Fitting a nanobody to a Brevundimonas DUF2293 protein

A largely helical surface that mixes oily side chains with acids and bases sets a binder two tasks at once. It has to cover the nonpolar groups closely, and it has to pay for the water it strips from the charged ones by offering them new partners. That was the problem posed by this site on a DUF2293 domain-containing protein from Brevundimonas.

The target sequence, possibly a single domain of the protein: MARRRKRKRSTFSEVEVREHISRHHQTCPAEFADAYALRIASRTWDPPTTLGHAVGLTIQNDVRHRFTDYDRLLRVPGLTRDEARLIVAGDVRSITRRWEEAG

The starting binder, a 124-residue nanobody: QVQLQESGGGLVQAGGSLRLSCATSTHALYTYSMAWFRQAPGKEREFVAVLRNVDDKTDYANSVKNRFTISRDNAKNTVYLQMNSLKPEDTAVYYCAAKTGVLDLRDPDEYDNWGQGTQVTVSS

Predicted complex (target, then binder):
Amino acid sequence: MARRRKRKRSTFSEVEVREHISRHHQTCPAEFADAYALRIASRTWDPPTTLGHAVGLTIQNDVRHRFTDYDRLLRVPGLTRDEARLIVAGDVRSITRRWEEAG
Amino acid sequence: QVQLQESGGGLVQAGGSLRLSCATSTHALYTYSMAWFRQAPGKEREFVAVLRNVDDKTDYANSVKNRFTISRDNAKNTVYLQMNSLKPEDTAVYYCAAKTGVLDLRDPDEYDNWGQGTQVTVSS
């Protein structure tokens, strides 16, 4: 069994996260962008996570929980997490694509 | 949690038109499914129209199809209900409501955020 060697964890500053969001997620509301910057900067990230990847993951996760039916689906007896993710995947993409559009 | 404020209600003659507005406190209006409900005295709140947050598809109660149109202006953070060919049975308090997601859009119990309502009275 091969195991990845321990590697340096990445950190990102609030400033560089905000700049990334303003460049690549131009219509993301400012209040969400500020919250994402704080959340991303408050943790370390496993390599080889880039700033763009960390931002993308954070946005997708927040959109799924906040703006889709995902959390309501998790309360349905017998519905798995993977099934709930699948059901809302198109919704998440539709919202995040809107944030990637130039404002 | 989003704050909603309706306006534009009033007295109108049958056959007339009225446009309701719902001002919202969010600059991310497109992330909410936005709906209009109405309630006549002694009746339950009933679904009128909804605009879905993910693709802007619309749905209408059968009683208002082809007469009412829901729309939004994201720059003004405002949702509209254009009501044409009004009938006395359209008389009600009209409520703006918001939820996340696209399931159970006709069910008022699924909406977490409500305005205070605006009265529409259609005289014969």

Every structure and effect reported here came from a computer prediction, and none was measured. Residues are numbered sequentially along each chain, with no antibody numbering scheme. A script chose the substitutions, and each candidate was built on and compared with the best design so far, the incumbent. The first incumbent was the starting nanobody, which had no reliably modelled position on the target.

Under G101N, in the binder's CDR3, the predicted interface became weaker. Asparagine adds a polar side chain and restricts a backbone that glycine leaves flexible, but neither version docked convincingly, so no contact could explain the decline.

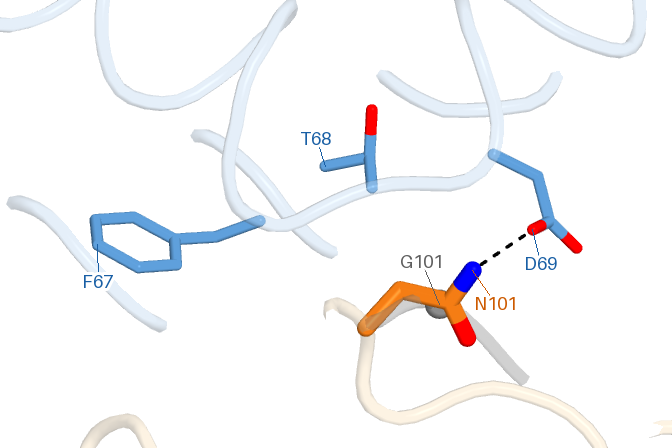
G101N near target F67, T68 and D69, with the old side chain in gray, the new one in orange and target residues in blue. The close-ups each come from a single predicted structure, whose polar contacts are dashed; only those that persist from model to model count as bonds in the text.

There was reason to expect that N53D, in CDR2, weakened binding. It traded a neutral amide for an acid of nearly the same shape. The placement remained uncertain, leaving the cause unknown, and the starting design stayed.

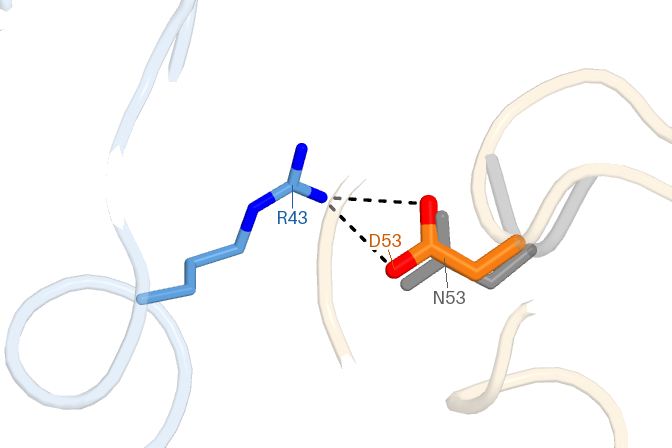
N53D and target R43, with the old binder laid onto the new pose.

Honestly, the T31P mutant looked like an improvement in the prediction. Where the threonine version had no settled position, the proline in CDR1 rested against target F32 and F67. Its nonpolar ring suits aromatic neighbours, and its constrained backbone may have helped shape the loop. This candidate became the incumbent.

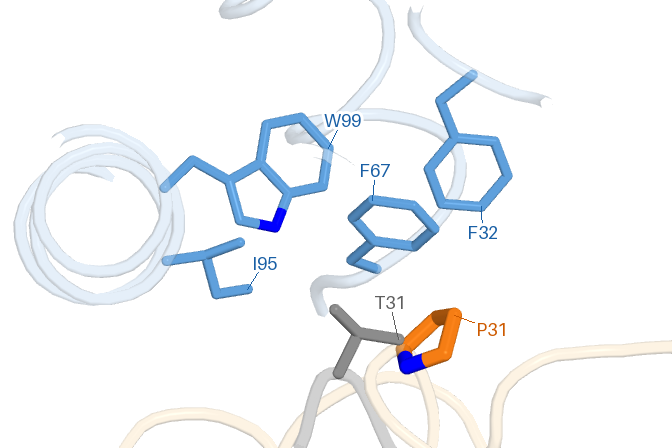
T31P with target F32, F67, I95 and W99.

With L103E, the binder likely ranked far below the incumbent. The CDR3 leucine had lain against target D69 and hydrogen-bonded to it through its backbone. With glutamate, the model could no longer place the binder reliably. Losing the leucine's nonpolar bulk was a plausible cause, perhaps compounded by setting one acid beside another.

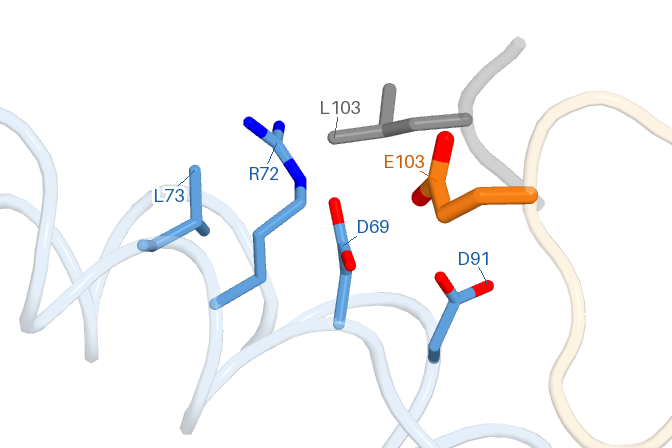
L103E with target D69, R72, L73 and D91.

When D104Y was present, the binder's predicted hold on the target loosened. The CDR3 aspartate had formed a salt bridge with target R72, which a neutral tyrosine cannot reproduce. The docking became uncertain, suggesting that this charge pair helped locate the loop.

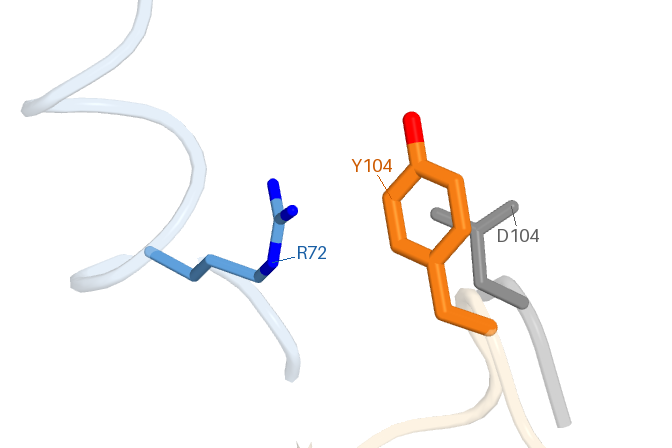
D104Y with target R72.

Y30R was likely a wash. The CDR1 tyrosine had touched target R98 and W99 and made a hydrogen bond to R98. With arginine, the binder was modelled in a different orientation, forming a salt bridge to target E83. The similar ranking therefore described another arrangement and did not show that arginine suited the old one. The incumbent stayed.

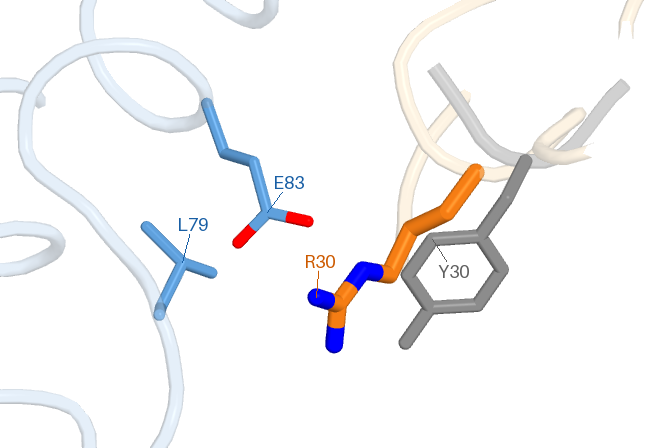
Y30R with target L79 and E83, the old binder laid onto the new pose.

Under N53F/V102R, the computed interface became weaker. Binder N53 had hydrogen-bonded to the backbone of target F67 and, through its own backbone, to target R98. The backbone of binder V102 had bonded to target D69. The candidate had no dependable placement, and with two larger side chains arriving together, neither could be singled out.

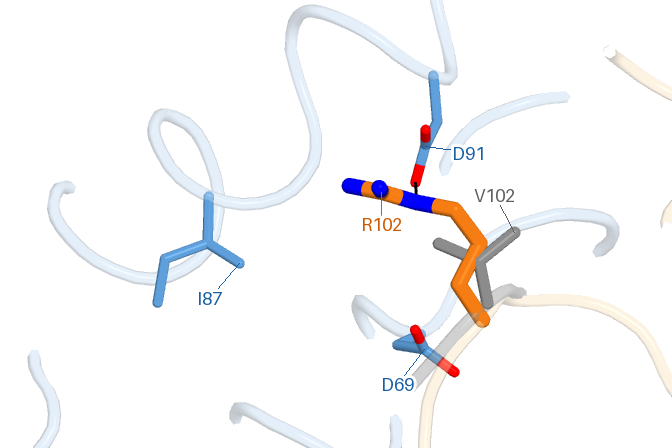
V102R with target D69, I87 and D91.

There was reason to expect that A28G/Y30E, both in CDR1, strengthened binding. Binder position 28 only grazed target E31, before and after. Position 30 gave up its contacts with target R98 and W99 and settled against target P29, while binder D56 lost a salt bridge to R98. These contacts did not explain the gain or divide the credit, and both substitutions were carried forward.

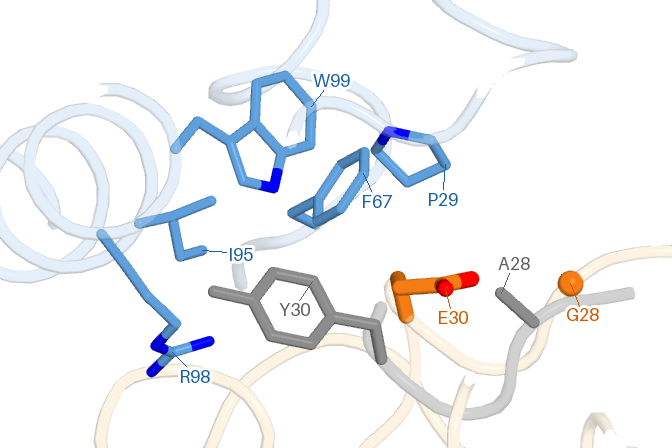
A28G/Y30E with target P29, F67, I95, R98 and W99.

The L103A mutant looked like a large step backward in the model. In this incumbent, the leucine touched target L73 as well as D69, and still made its backbone bond to D69. Alanine left the binder without a convincing position. Since a small neutral residue fared badly just as glutamate had, the shared loss of leucine's bulk was a better explanation than charge alone.

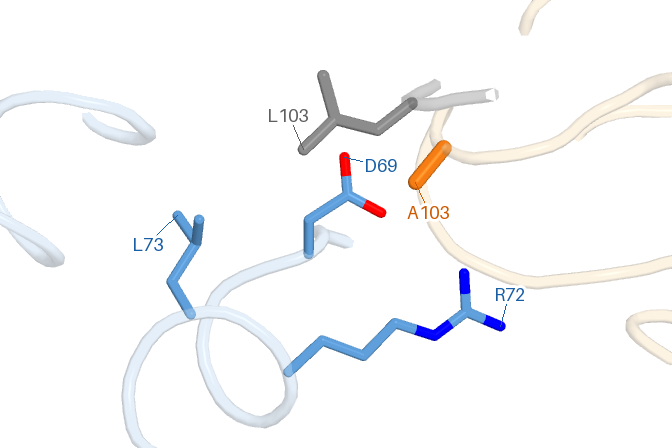
L103A with target D69, R72 and L73.

With P31V, the binder likely ranked well beneath the incumbent. Proline had sat against target F32 and F67, whereas the valine version could not be placed with confidence. Valine is nonpolar and about the same size, so the position seemed to need proline's particular ring shape or backbone constraint.

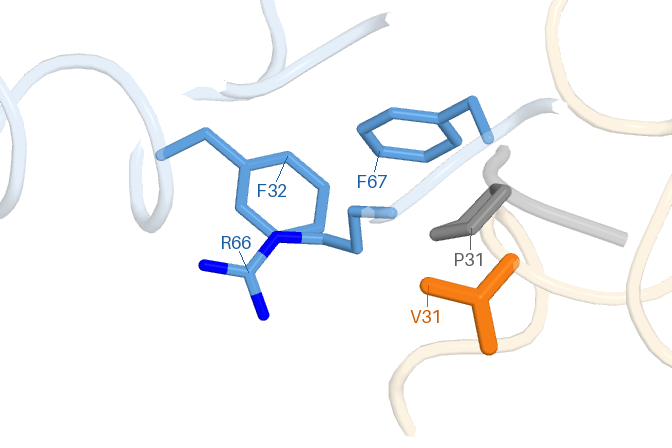
P31V with target F32, R66 and F67.

Once T100G was present, the modelled hold on the target tightened. The CDR3 threonine had pressed against target R66 and F67, while glycine only brushed the stretch from R66 to D69. The gains appeared elsewhere. Binder E30 formed a salt bridge with target R98 and a hydrogen bond with target W99, binder H27 reached target F32, and binder K99 was no longer close to the like charge of target R72. Removing a side chain may have let the whole binder seat better. This became the incumbent.

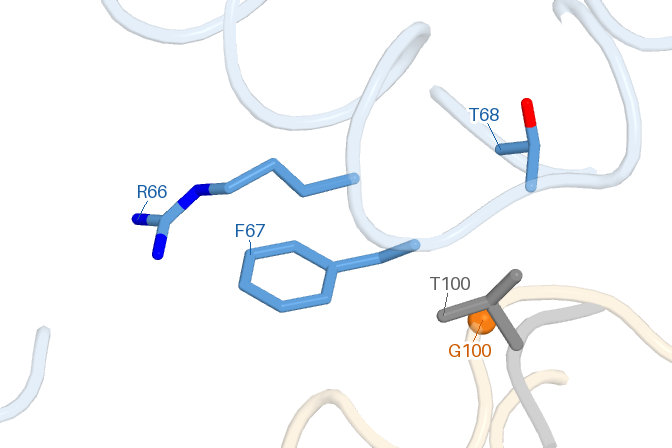
T100G with target R66, F67 and T68.

G28A, which restored the original residue, was likely an improvement. Glycine had merely skimmed target P29, E31 and F32. Alanine fitted against P29 and F32 and made a backbone hydrogen bond to E31, though binder H27 lost its contact with F32. One methyl group seemed enough to engage this nonpolar edge. The alanine was kept, and the result hinted that the earlier paired gain had owed more to Y30E.

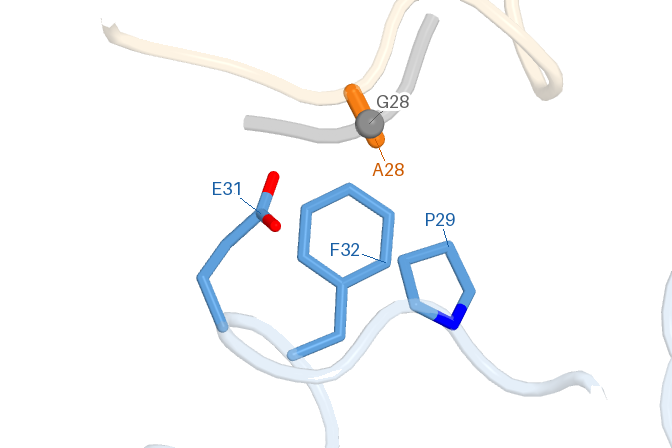
G28A with target P29, E31 and F32.

Under P31R, the predicted interface became much weaker. Proline by now touched target F32, F67 and W99. Arginine kept the last two and reached target I95, but lost F32. Binder A28 also lost its contact with target P29 and its bond to E31, and binder E30 lost its salt bridge to target R98. New links to R98, from the backbone of E30 and from binder D56, apparently could not make up for the disturbance along CDR1.

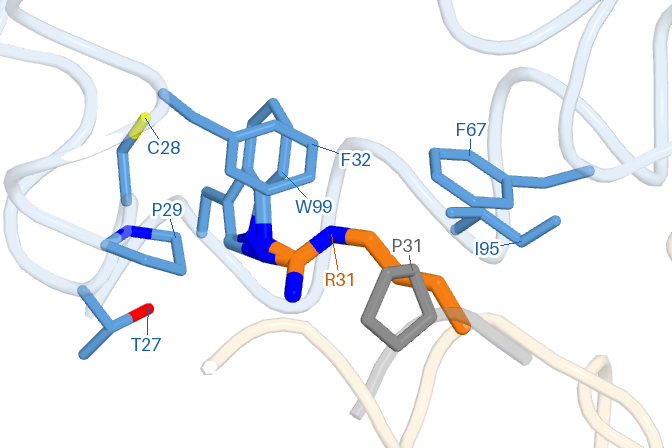
P31R with target P29, F32, F67, I95 and W99.

There was reason to expect that E30Y, another reversion, weakened binding. Glutamate had paired with target R98 and hydrogen-bonded to target W99. Tyrosine instead leaned on target P29 and W99 and bonded to the backbone of target T27, while binder D56 regained its salt bridge to R98. In this arrangement, an acid serving both the arginine and the tryptophan seemed worth more than aromatic packing.

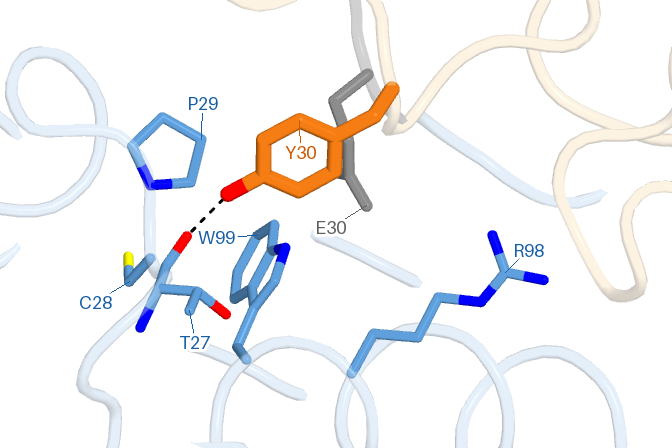
E30Y with target T27, P29, R98 and W99.

The P31T/G100T mutant looked like a long step backward in the calculation. It removed the proline's contacts with target F32, F67 and W99 and put a side chain back beside target R66 and F67. No reliable pose remained. Each substitution undid an earlier gain, so both may have contributed.

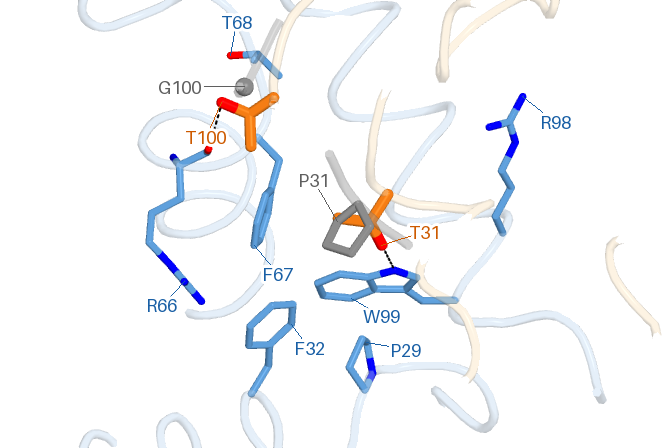
P31T/G100T with target F32, R66, F67 and W99.

With P31W/G100Q, the binder likely fell far behind the incumbent. Tryptophan replaced the compact proline among the target's aromatic rings, and glutamine replaced the glycine that skirted target R66 to D69. Again the docking was unresolved. Crowding was plausible at either position, but the pair could not be separated.

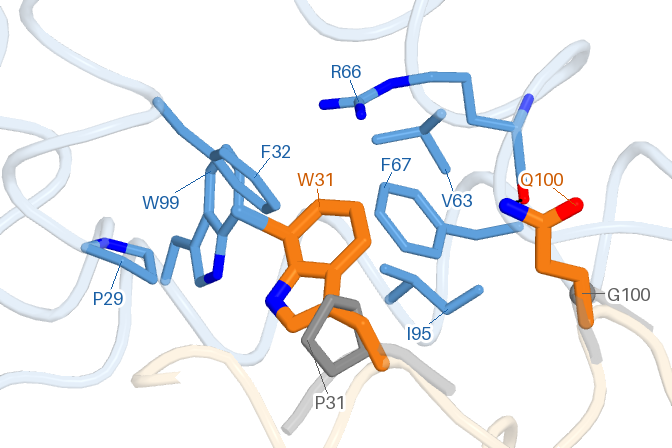
P31W/G100Q with target F32, V63, R66, F67 and W99.

When N53Q was present, the predicted hold loosened sharply. Glutamine kept the hydrogen bond to the backbone of target F67, but the bond from its own backbone to target R98 was gone. Binder V54 lost contact with target D91 and met S94, and binder H27 touched target E31. One extra methylene may have displaced CDR2. Together with the aspartate result, this suggested that both asparagine's length and its neutral amide mattered.

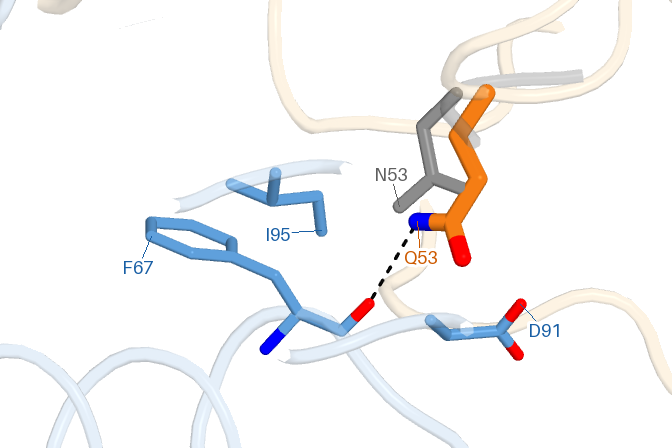
N53Q with target F67, D91 and I95.

E110Y was likely neither a gain nor a loss. The CDR3 glutamate had both lain against target R72 and formed a salt bridge with it, and tyrosine kept only the packing. An aromatic ring can sit comfortably against arginine, and binder D104 was still available to supply a charge, which may explain the tolerance. The glutamate was retained.

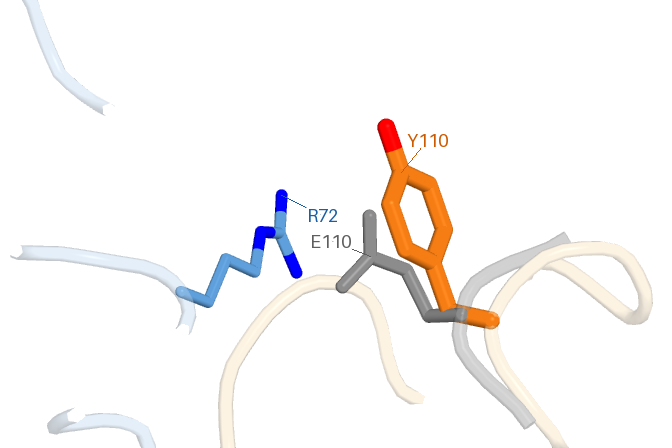
E110Y with target R72.

Under P31S, the computed interface became far weaker. Of the proline's partners, target F32, F67 and W99, serine touched only F67. As with arginine, binder A28 lost its links to target P29 and E31, and binder E30 exchanged its salt bridge to target R98 for a backbone hydrogen bond. That such different side chains caused the same losses suggested that proline held its neighbours in place.

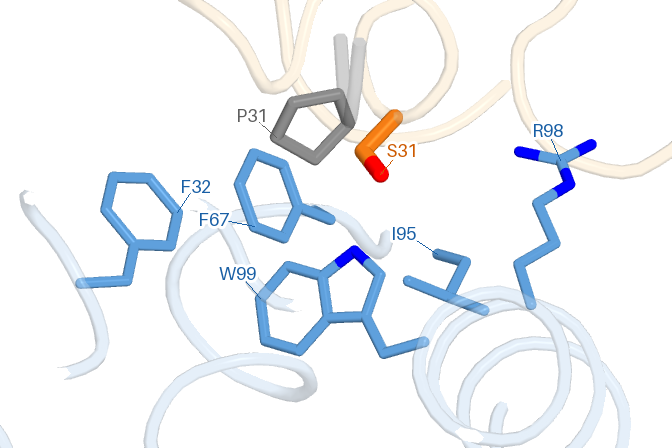
P31S with target F32, F67, I95, R98 and W99.

The best design overall was therefore the candidate in which G28A restored the alanine. It differed from the start by Y30E/T31P/T100G, ranked far above it as a predicted binder, and had a confidently modelled interface.

Its sequence: QVQLQESGGGLVQAGGSLRLSCATSTHALEPYSMAWFRQAPGKEREFVAVLRNVDDKTDYANSVKNRFTISRDNAKNTVYLQMNSLKPEDTAVYYCAAKGGVLDLRDPDEYDNWGQGTQVTVSS

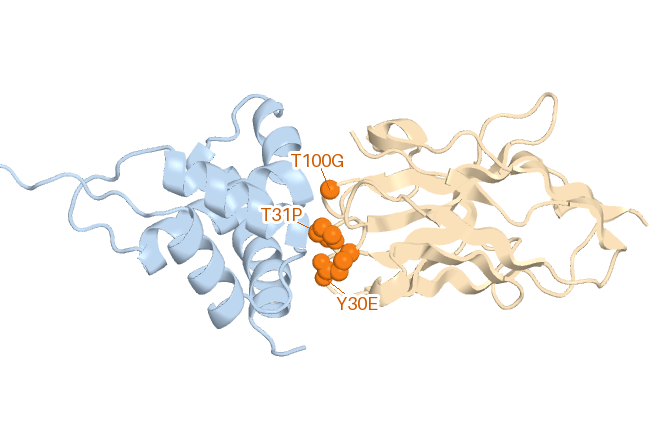
The final complex, with the target in pale blue, the binder in pale orange and the side chains that differ from the start as orange spheres.

The predictions favored a binder whose CDR1 fitted closely to the target's aromatic patch. Proline at binder position 31 met target F32, F67 and W99, and threonine, valine, arginine and serine all fared worse there. Beside it, alanine at 28 suited target P29 and F32, and glutamate at 30 suited target R98 and W99. In CDR2, the preference was for asparagine at 53, linking the target's F67 backbone and R98.

In CDR3, the predictions favored glycine at 100 and retaining glycine at 101, which bonded backbone to backbone with target F67. Target D69 was held by a salt bridge from binder K99, not tested by substitution, and by the backbones of binder V102 and L103. Position 103 appeared to need leucine's nonpolar bulk, and 104 an acid for target R72, whereas 110 tolerated tyrosine. The changes to avoid, on these predictions, were replacing the proline, adding bulk at 100, lengthening or charging 53, shrinking 103 or making it acidic, and removing the acids at 30 and 104.